User: My target is a recombinase family protein from the Streptomyces violaceusniger group. How does the starting antibody Fv sit on it?

Target: MTDDAPAFVFIYDREFADDAESSESRISACREYARLMGWEVAGQWVEPQGSGNRLNWRGMAAAMAHQGNGRKAICLVSGWDRISIDPQEWVALRRLVHRAGGMCWSVDTASSVS

Starting design: VH: EVQLQQSGPELVKPGASVKMSCKASGYIFVVHQMHWVKQKPGQGLEWIGYIYAFLGKIKYNEKFKGKATLTSDKSSSTAYMELSSLTSEDSAVYYCARDNNFEYWGQGTLVTVSA VL: DIVMTQSPATLSVTPGDRVSLSCRASQSIVDNLHWYRQKSHESPRLLIKYADRLSSGIPSRFSGSGSGSDFTLSINSVEPEDVGVYYCQNSLYNSITFGSGTKLEIK

Modelled complex:
Amino acid sequence: MTDDAPAFVFIYDREFADDAESSESRISACREYARLMGWEVAGQWVEPQGSGNRLNWRGMAAAMAHQGNGRKAICLVSGWDRISIDPQEWVALRRLVHRAGGMCWSVDTASSVS
Amino acid sequence: EVQLQQSGPELVKPGASVKMSCKASGYIFVVHQMHWVKQKPGQGLEWIGYIYAFLGKIKYNEKFKGKATLTSDKSSSTAYMELSSLTSEDSAVYYCARDNNFEYWGQGTLVTVSA
Amino acid sequence: DIVMTQSPATLSVTPGDRVSLSCRASQSIVDNLHWYRQKSHESPRLLIKYADRLSSGIPSRFSGSGSGSDFTLSINSVEPEDVGVYYCQNSLYNSITFGSGTKLEIK
Repeated sequence: MTDDAPAFVFIYDREFADDAESSESRISACREYARLMGWEVAGQWVEPQGSGNRLNWRGMAAAMAHQGNGRKAICLVSGWDRISIDPQEWVALRRLVHRAGGMCWSVDTASSVS
Repeated sequence: EVQLQQSGPELVKPGASVKMSCKASGYIFVVHQMHWVKQKPGQGLEWIGYIYAFLGKIKYNEKFKGKATLTSDKSSSTAYMELSSLTSEDSAVYYCARDNNFEYWGQGTLVTVSA
Repeated sequence: DIVMTQSPATLSVTPGDRVSLSCRASQSIVDNLHWYRQKSHESPRLLIKYADRLSSGIPSRFSGSGSGSDFTLSINSVEPEDVGVYYCQNSLYNSITFGSGTKLEIK
């Protein structure tokens, strides 16, 4: 079994003031990654710079819960730091995706966690 | 099924260079990282670096900059590592492993540096 | 560099014992911590990824816990095939560091 099985992808990004790459660049990388894997992209959700309320994360999780029968649902990020570097927040955010039937995948690490 | 097949053992002289390979199969090579790890006999694991074609990234452990050179060939799904200016300290088994949680490992390439 | 400190260096046990192996990071790595077992003359094998996720094909007697900087690998009933060296590994920011290992032996 290969890691490149068909999936439905929900791209998430979070902007920081001192990012080396633009949000557009990170999202473009996620879209190209999905294309190479043969994954269909459902949309993108971006937390703007300075946002702490995670409205886009919650919106993405809601979209995951409503969209997919029959395919693996993936929250795709350019790197894990786009989600969180705080362990408690990380667990809480991952739990939301898990309850929506999805898992998280990082382009930078080429790996997944549910 | 994912497999990482490494090139055979090398017996080399001090001062020489050696280039070893890691051929990948069972997955889309370009969208995964390939890492290299050194293990001297009876010792622990030491990370050398990785190459990641999708992002055009190569990253080295500072200890191995100037010693190891990582390249890859997308058309053959093969990663390469060259070790230069060999000394007895370079005698070890060298592993390739996929992605930063090393989910799959090659069988190792033994390098012996001997006068 | 993030330093990974494993303890104990060697652990001698009787089959059926419950054991815990410790791994500490010099700073928070969130859950970017992975565990491996290396049997004699073999490549390492991933046991646990992201602190507490059991890798495919690994027996359920293995479990991982912890987050931040303190992590534990547990084996709830050691079997003779579990002999080997266990390594923890940090992957934060794709900058890889390994612990020095814990050797598990049968008495």

Expert: Every structure here, like every gain, loss or neutral result, is computed rather than measured. Numbering is sequential along each chain, not by an antibody scheme.

Heavy V31 and F54 lie against the target helix carrying Y33 and L36, while heavy Q33 and Y52 hydrogen-bond to the target backbone at D108 and V107. Light Y50 meets target W80 and V113, and light D31 forms a salt bridge with target R94.

User: What does heavy V30S with light Y50P do?

Expert: Predicted binding is about the same, so the parent stays. Heavy position 30 only grazes target L36 either way. Proline gives up the tyrosine's hydrogen bonds to target W80 and S111, along with its packing. The contacts don't explain why this costs so little.

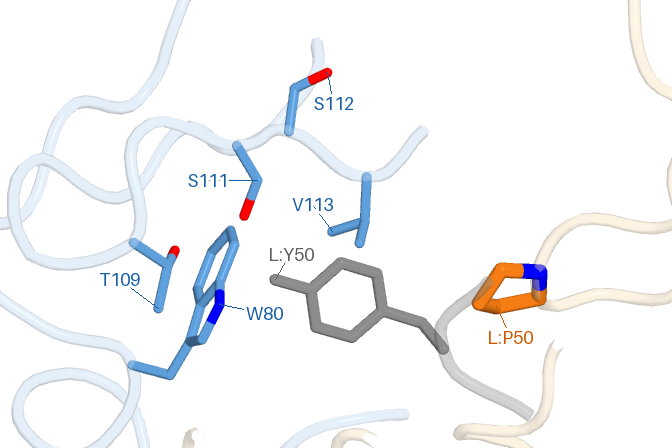
Light Y50P near target W80, S111 and V113, with the old side chain gray, the new one orange and target residues blue. The close-ups each come from a single predicted structure, whose polar contacts are dashed; the text goes by what most predictions agree on, which may be fewer bonds.

User: And heavy Y52Q/N100S/Y104I?

Expert: This candidate is a far poorer predicted binder. In the parent, heavy Y52 rests against target V107, D108 and A110, heavy N100 meets T109, and heavy Y104 skims D3. Losing the Y52 ring may matter, but the candidate has no reliable placement from which to read new contacts.

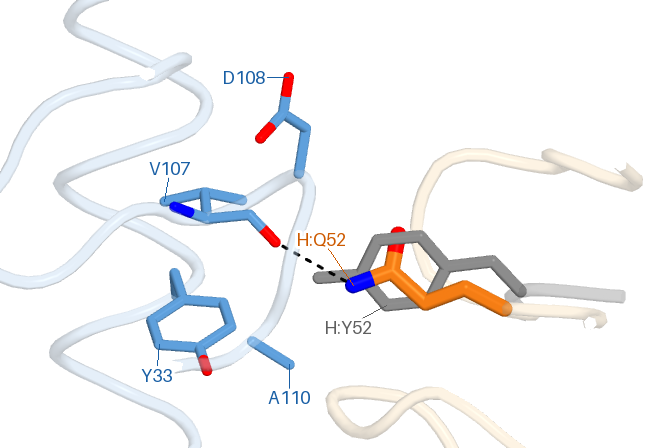
Heavy Y52Q beside target V107, D108 and A110.

User: What about heavy R98F/N100H?

Expert: The pair is expected to hurt. Phenylalanine cannot keep the arginine's salt bridge to target D3. Histidine trades contact with target T109 for a hydrogen bond to S111, while light Y50 loses its own bond to that serine, so the new bond may merely replace an old one.

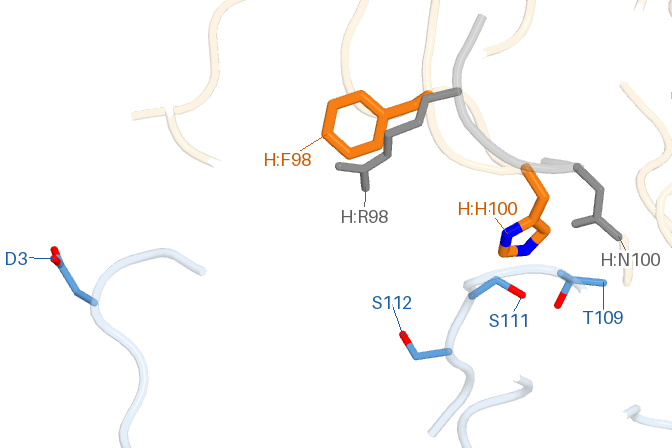
Heavy R98F/N100H with target D3, T109 and S111.

User: How does heavy I28F/N101S fare?

Expert: The modelled interface is about as good as before, and neither substitution is kept. Phenylalanine leaves the isoleucine's contact with target M37 and only brushes D4 and L36. Heavy position 101 hardly reaches target S111 in either form.

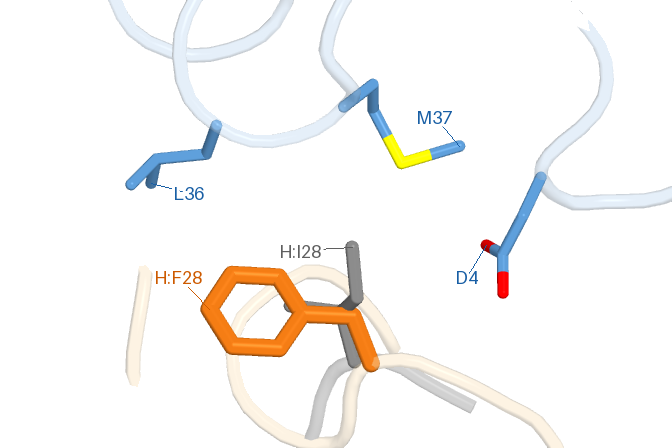
Heavy I28F near target D4, L36 and M37.

User: Heavy F54I/R98N with light N94Q?

Expert: The modelled interface deteriorates sharply. Isoleucine keeps target Y33 and L36 but misses E32 and V107, which the ring reaches. The heavy R98 salt bridge to target D3 goes, and light Q94 leans on target T109 instead of hydrogen-bonding to D108. New contacts from the first heavy loop to D3 apparently don't compensate.

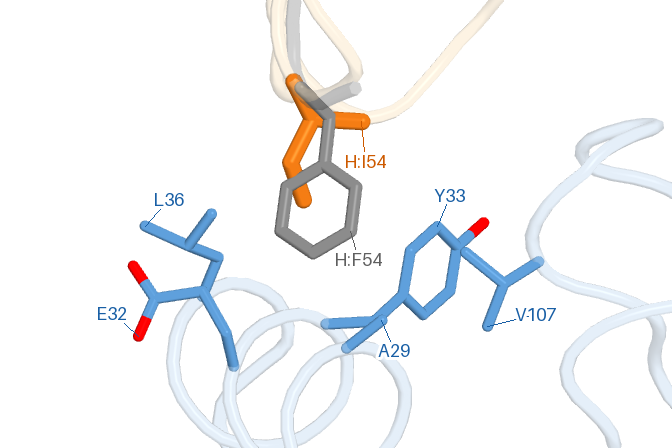
Heavy F54I among target E32, Y33, L36 and V107.

User: What happens with heavy Y52R and light R53T?

Expert: It is expected to be a much weaker binder. Heavy R52 retains the hydrogen bond to the target V107 backbone but loses the ring's packing, suggesting that the bond alone is not enough. Light T53 drops the contact with target V113, and heavy V31 and R98 lose their polar links to the target.

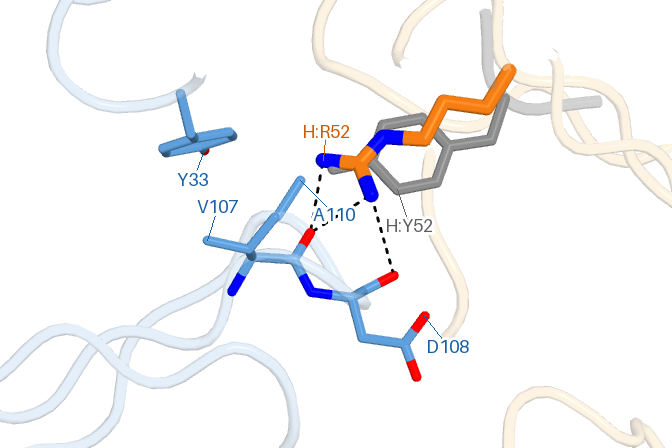
Heavy Y52R beside target V107, D108 and A110.

User: And heavy F54Y/N100T with light Y93R?

Expert: Together they are expected to hurt badly. Heavy Y54 keeps the ring's contacts and adds hydrogen bonds to the target backbone at A29 and Y33. However, heavy T100 loosens from target T109, and light N94 loses a bond to target D108. Light position 93 has no stable contact before or after. These changes don't readily explain so large a drop.

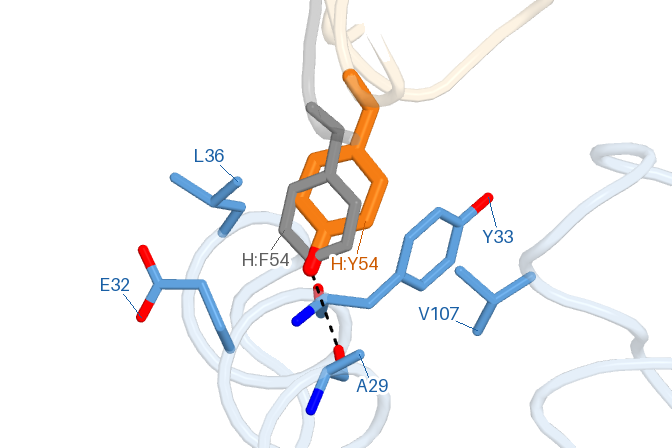
Heavy F54Y with target A29, E32, Y33 and L36.

User: What about heavy F54L with light Y50Q?

Expert: That makes a much poorer predicted binder. Leucine holds target E32 and Y33 but loses L36 and V107, while glutamine loses the bonds to target W80 and S111. Since the candidate with light Y50P tolerates losing that tyrosine, heavy F54L is the likelier cause.

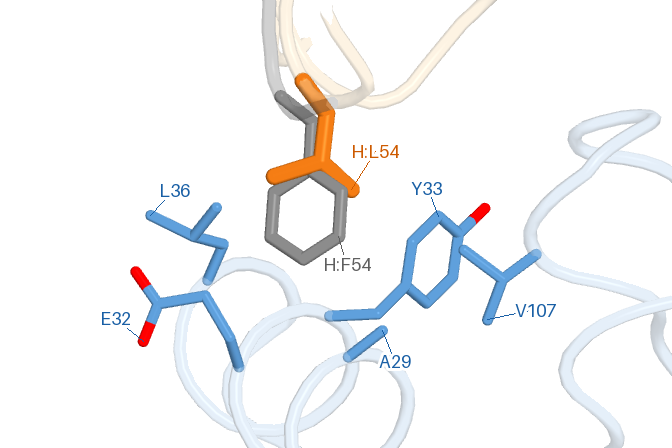
Heavy F54L among target E32, Y33, L36 and V107.

User: Heavy V31I/Y52F?

Expert: This is expected to be a far weaker binder. Isoleucine adds bulk where valine fits against target Y33, L36 and M37, and phenylalanine lacks the hydroxyl that bonds to the target V107 backbone. Either could matter, but the predicted complex is too uncertain to tell.

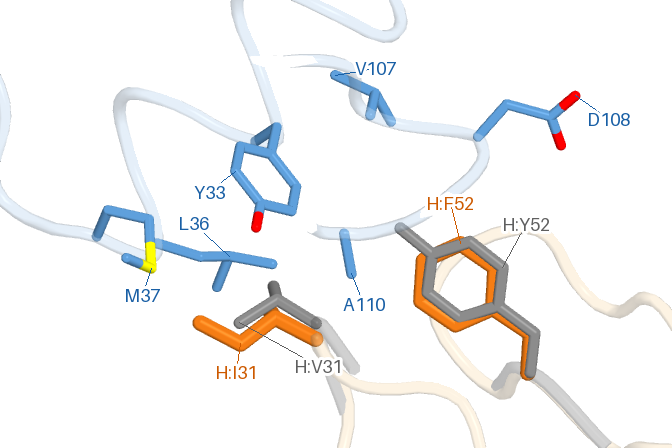
Heavy V31I/Y52F near target Y33, M37 and V107.

User: How does light N32H/Y50W do?

Expert: The modelled interface improves, and this candidate becomes the parent. Tryptophan keeps target W80 and V113, reaches W90, and replaces the tyrosine's hydrogen bonds with one to the S112 backbone. Histidine grazes both target tryptophans, where asparagine grazes only W80. A broader ring plausibly suits this aromatic patch, even though heavy R98 loses its salt bridge and light N94 a bond to target D108.

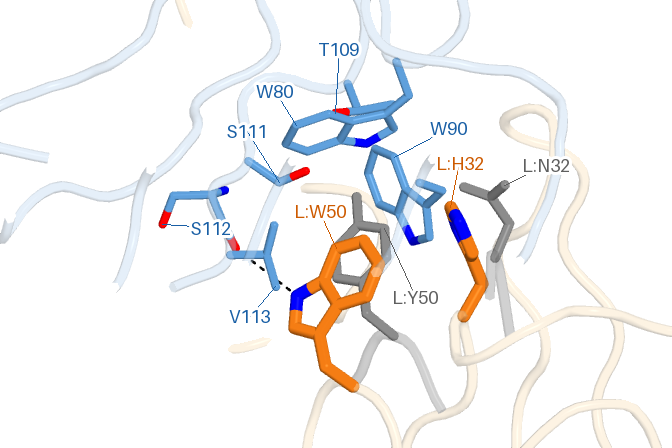
Light N32H/Y50W with target W80, W90, S112 and V113.

User: On that parent, what about heavy F54Y with light V30A/R53L?

Expert: The result is a far poorer predicted binder. Heavy Y54 again bonds to the target helix backbone, light A30 still meets target P87, and light L53 loses the arginine's bond to the target S114 backbone. Both candidates with heavy F54Y fare badly, so burying a hydroxyl there may cost more than its bonds return, though neither isolates it.

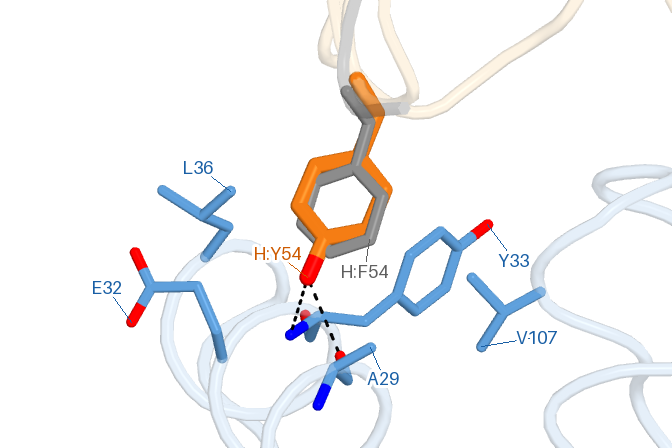
Heavy F54Y beside target A29, Y33 and V107.

User: And light W50R/R53K?

Expert: These are expected to hurt. Light R50 still lies against target W80 and V113 but loses W90 and the S112 backbone bond. Lysine keeps a positive charge near target R94 while giving up the bond to S114, so any repulsion probably remains.

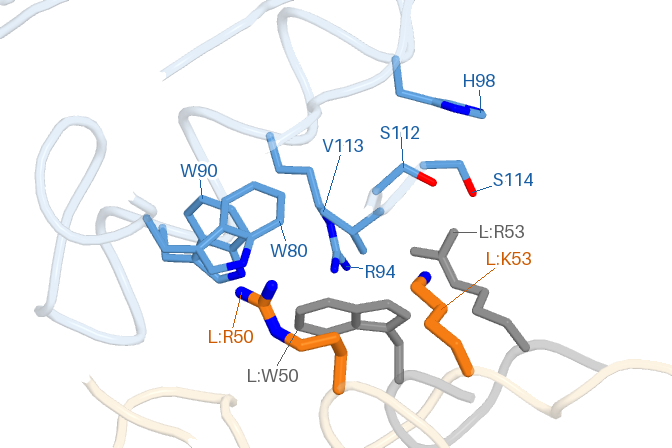
Light W50R/R53K near target W80, W90, R94 and S114.

User: What does heavy H32R with light H32F do?

Expert: It gives a better predicted binder, and both substitutions carry forward. Each histidine makes only glancing contact. Heavy R32 now lies along target W105 and hydrogen-bonds to the A110 backbone, while light F32 settles against target W80 and W90. Longer reach and a more hydrophobic ring could each contribute.

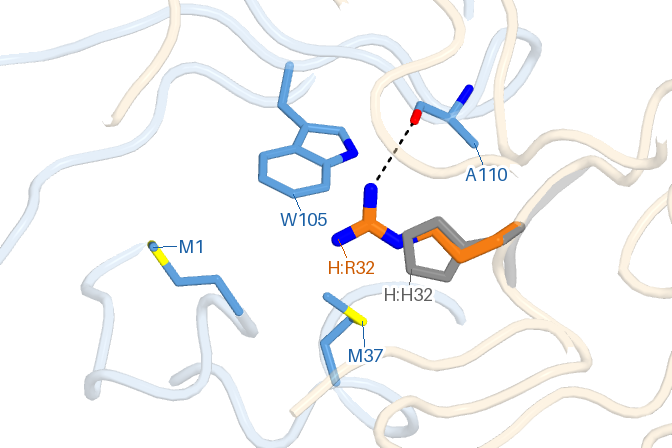
Heavy H32R with target W105 and A110.

User: Heavy N100Q with light R53Q/L92Y?

Expert: This set is expected to help, and the candidate becomes the parent. Light Q53 keeps the bond to the target S114 backbone without placing a positive charge beside R94. Heavy Q100 meets target T109 as asparagine does, and light position 92 makes no lasting contact either way. Relief of repulsion is a plausible reason, though it is not tested alone.

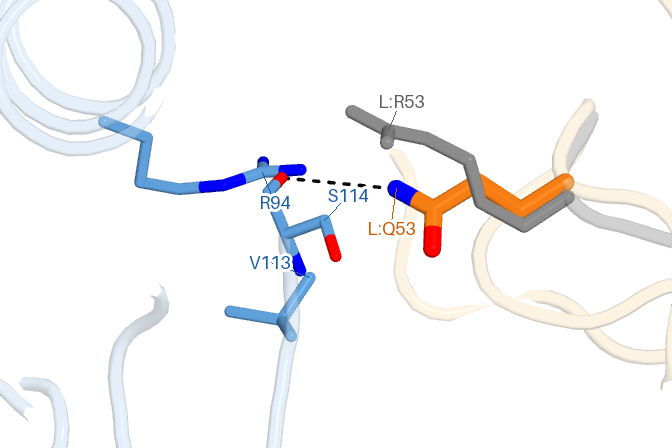
Light R53Q near target R94, V113 and S114.

User: What about heavy V30L/F54I with light Q53M?

Expert: The modelled interface deteriorates, so the parent stays. Heavy L30 sits more closely against target L36, but heavy I54 again loses target E32 and V107. Methionine exchanges the backbone hydrogen bond for packing against target V113 and S114. The added contacts seem not to cover the losses.

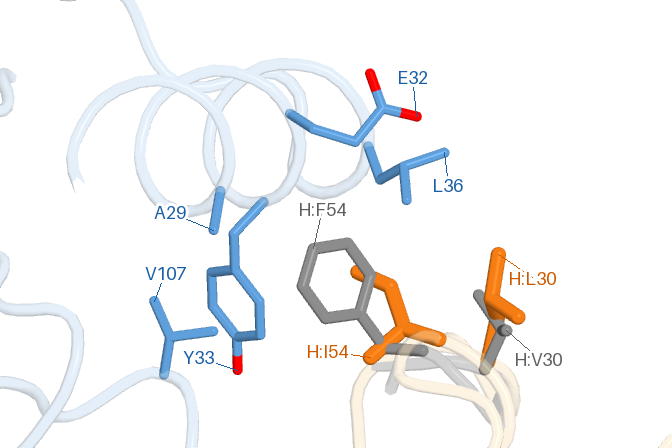
Heavy V30L/F54I among target E32, Y33, L36 and V107.

User: Which design is best overall?

Expert: The one carrying heavy H32R/N100Q and light N32F/Y50W/R53Q/L92Y. It is a far better predicted binder than the start, with a confidently modelled interface.

Its sequence: VH: EVQLQQSGPELVKPGASVKMSCKASGYIFVVRQMHWVKQKPGQGLEWIGYIYAFLGKIKYNEKFKGKATLTSDKSSSTAYMELSSLTSEDSAVYYCARDQNFEYWGQGTLVTVSA VL: DIVMTQSPATLSVTPGDRVSLSCRASQSIVDFLHWYRQKSHESPRLLIKWADQLSSGIPSRFSGSGSGSDFTLSINSVEPEDVGVYYCQNSYYNSITFGSGTKLEIK

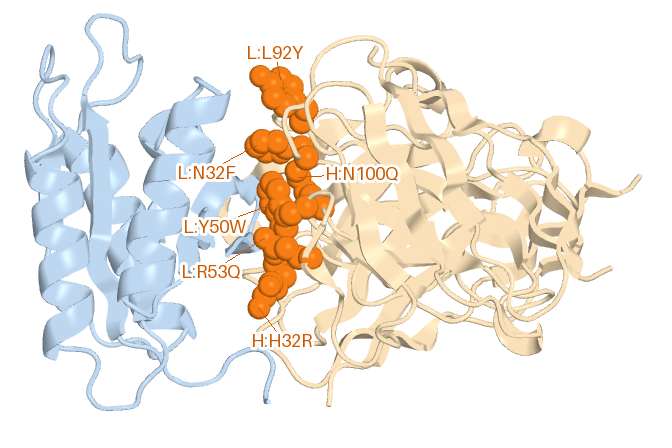
The whole final complex, with the target pale blue, the binder pale orange and side chains that differ from the start as orange spheres.

User: So what does this target want from a binder?

Expert: The predictions favor large aromatic side chains against target W80 and W90, supplied by light F32 and W50. Near target R94, they favor keeping acidic light D31 and placing a neutral hydrogen-bonding residue at light 53. Arginine suits heavy 32, where in the final model it reaches target W105 and A110 and forms salt bridges with D3 and D4. Heavy R98 also pairs with D3.

They also favor retaining heavy V31 against the target helix, heavy Y52 for both its ring and its hydroxyl, and heavy F54 to span from that helix to target V107. Every candidate replacing heavy Y52 or F54 is a poorer predicted binder, even with conservative changes or added hydrogen bonds. Because substitutions always come in groups, these preferences are inferences, but the predictions argue against disturbing those two rings or exchanging light W50 for arginine.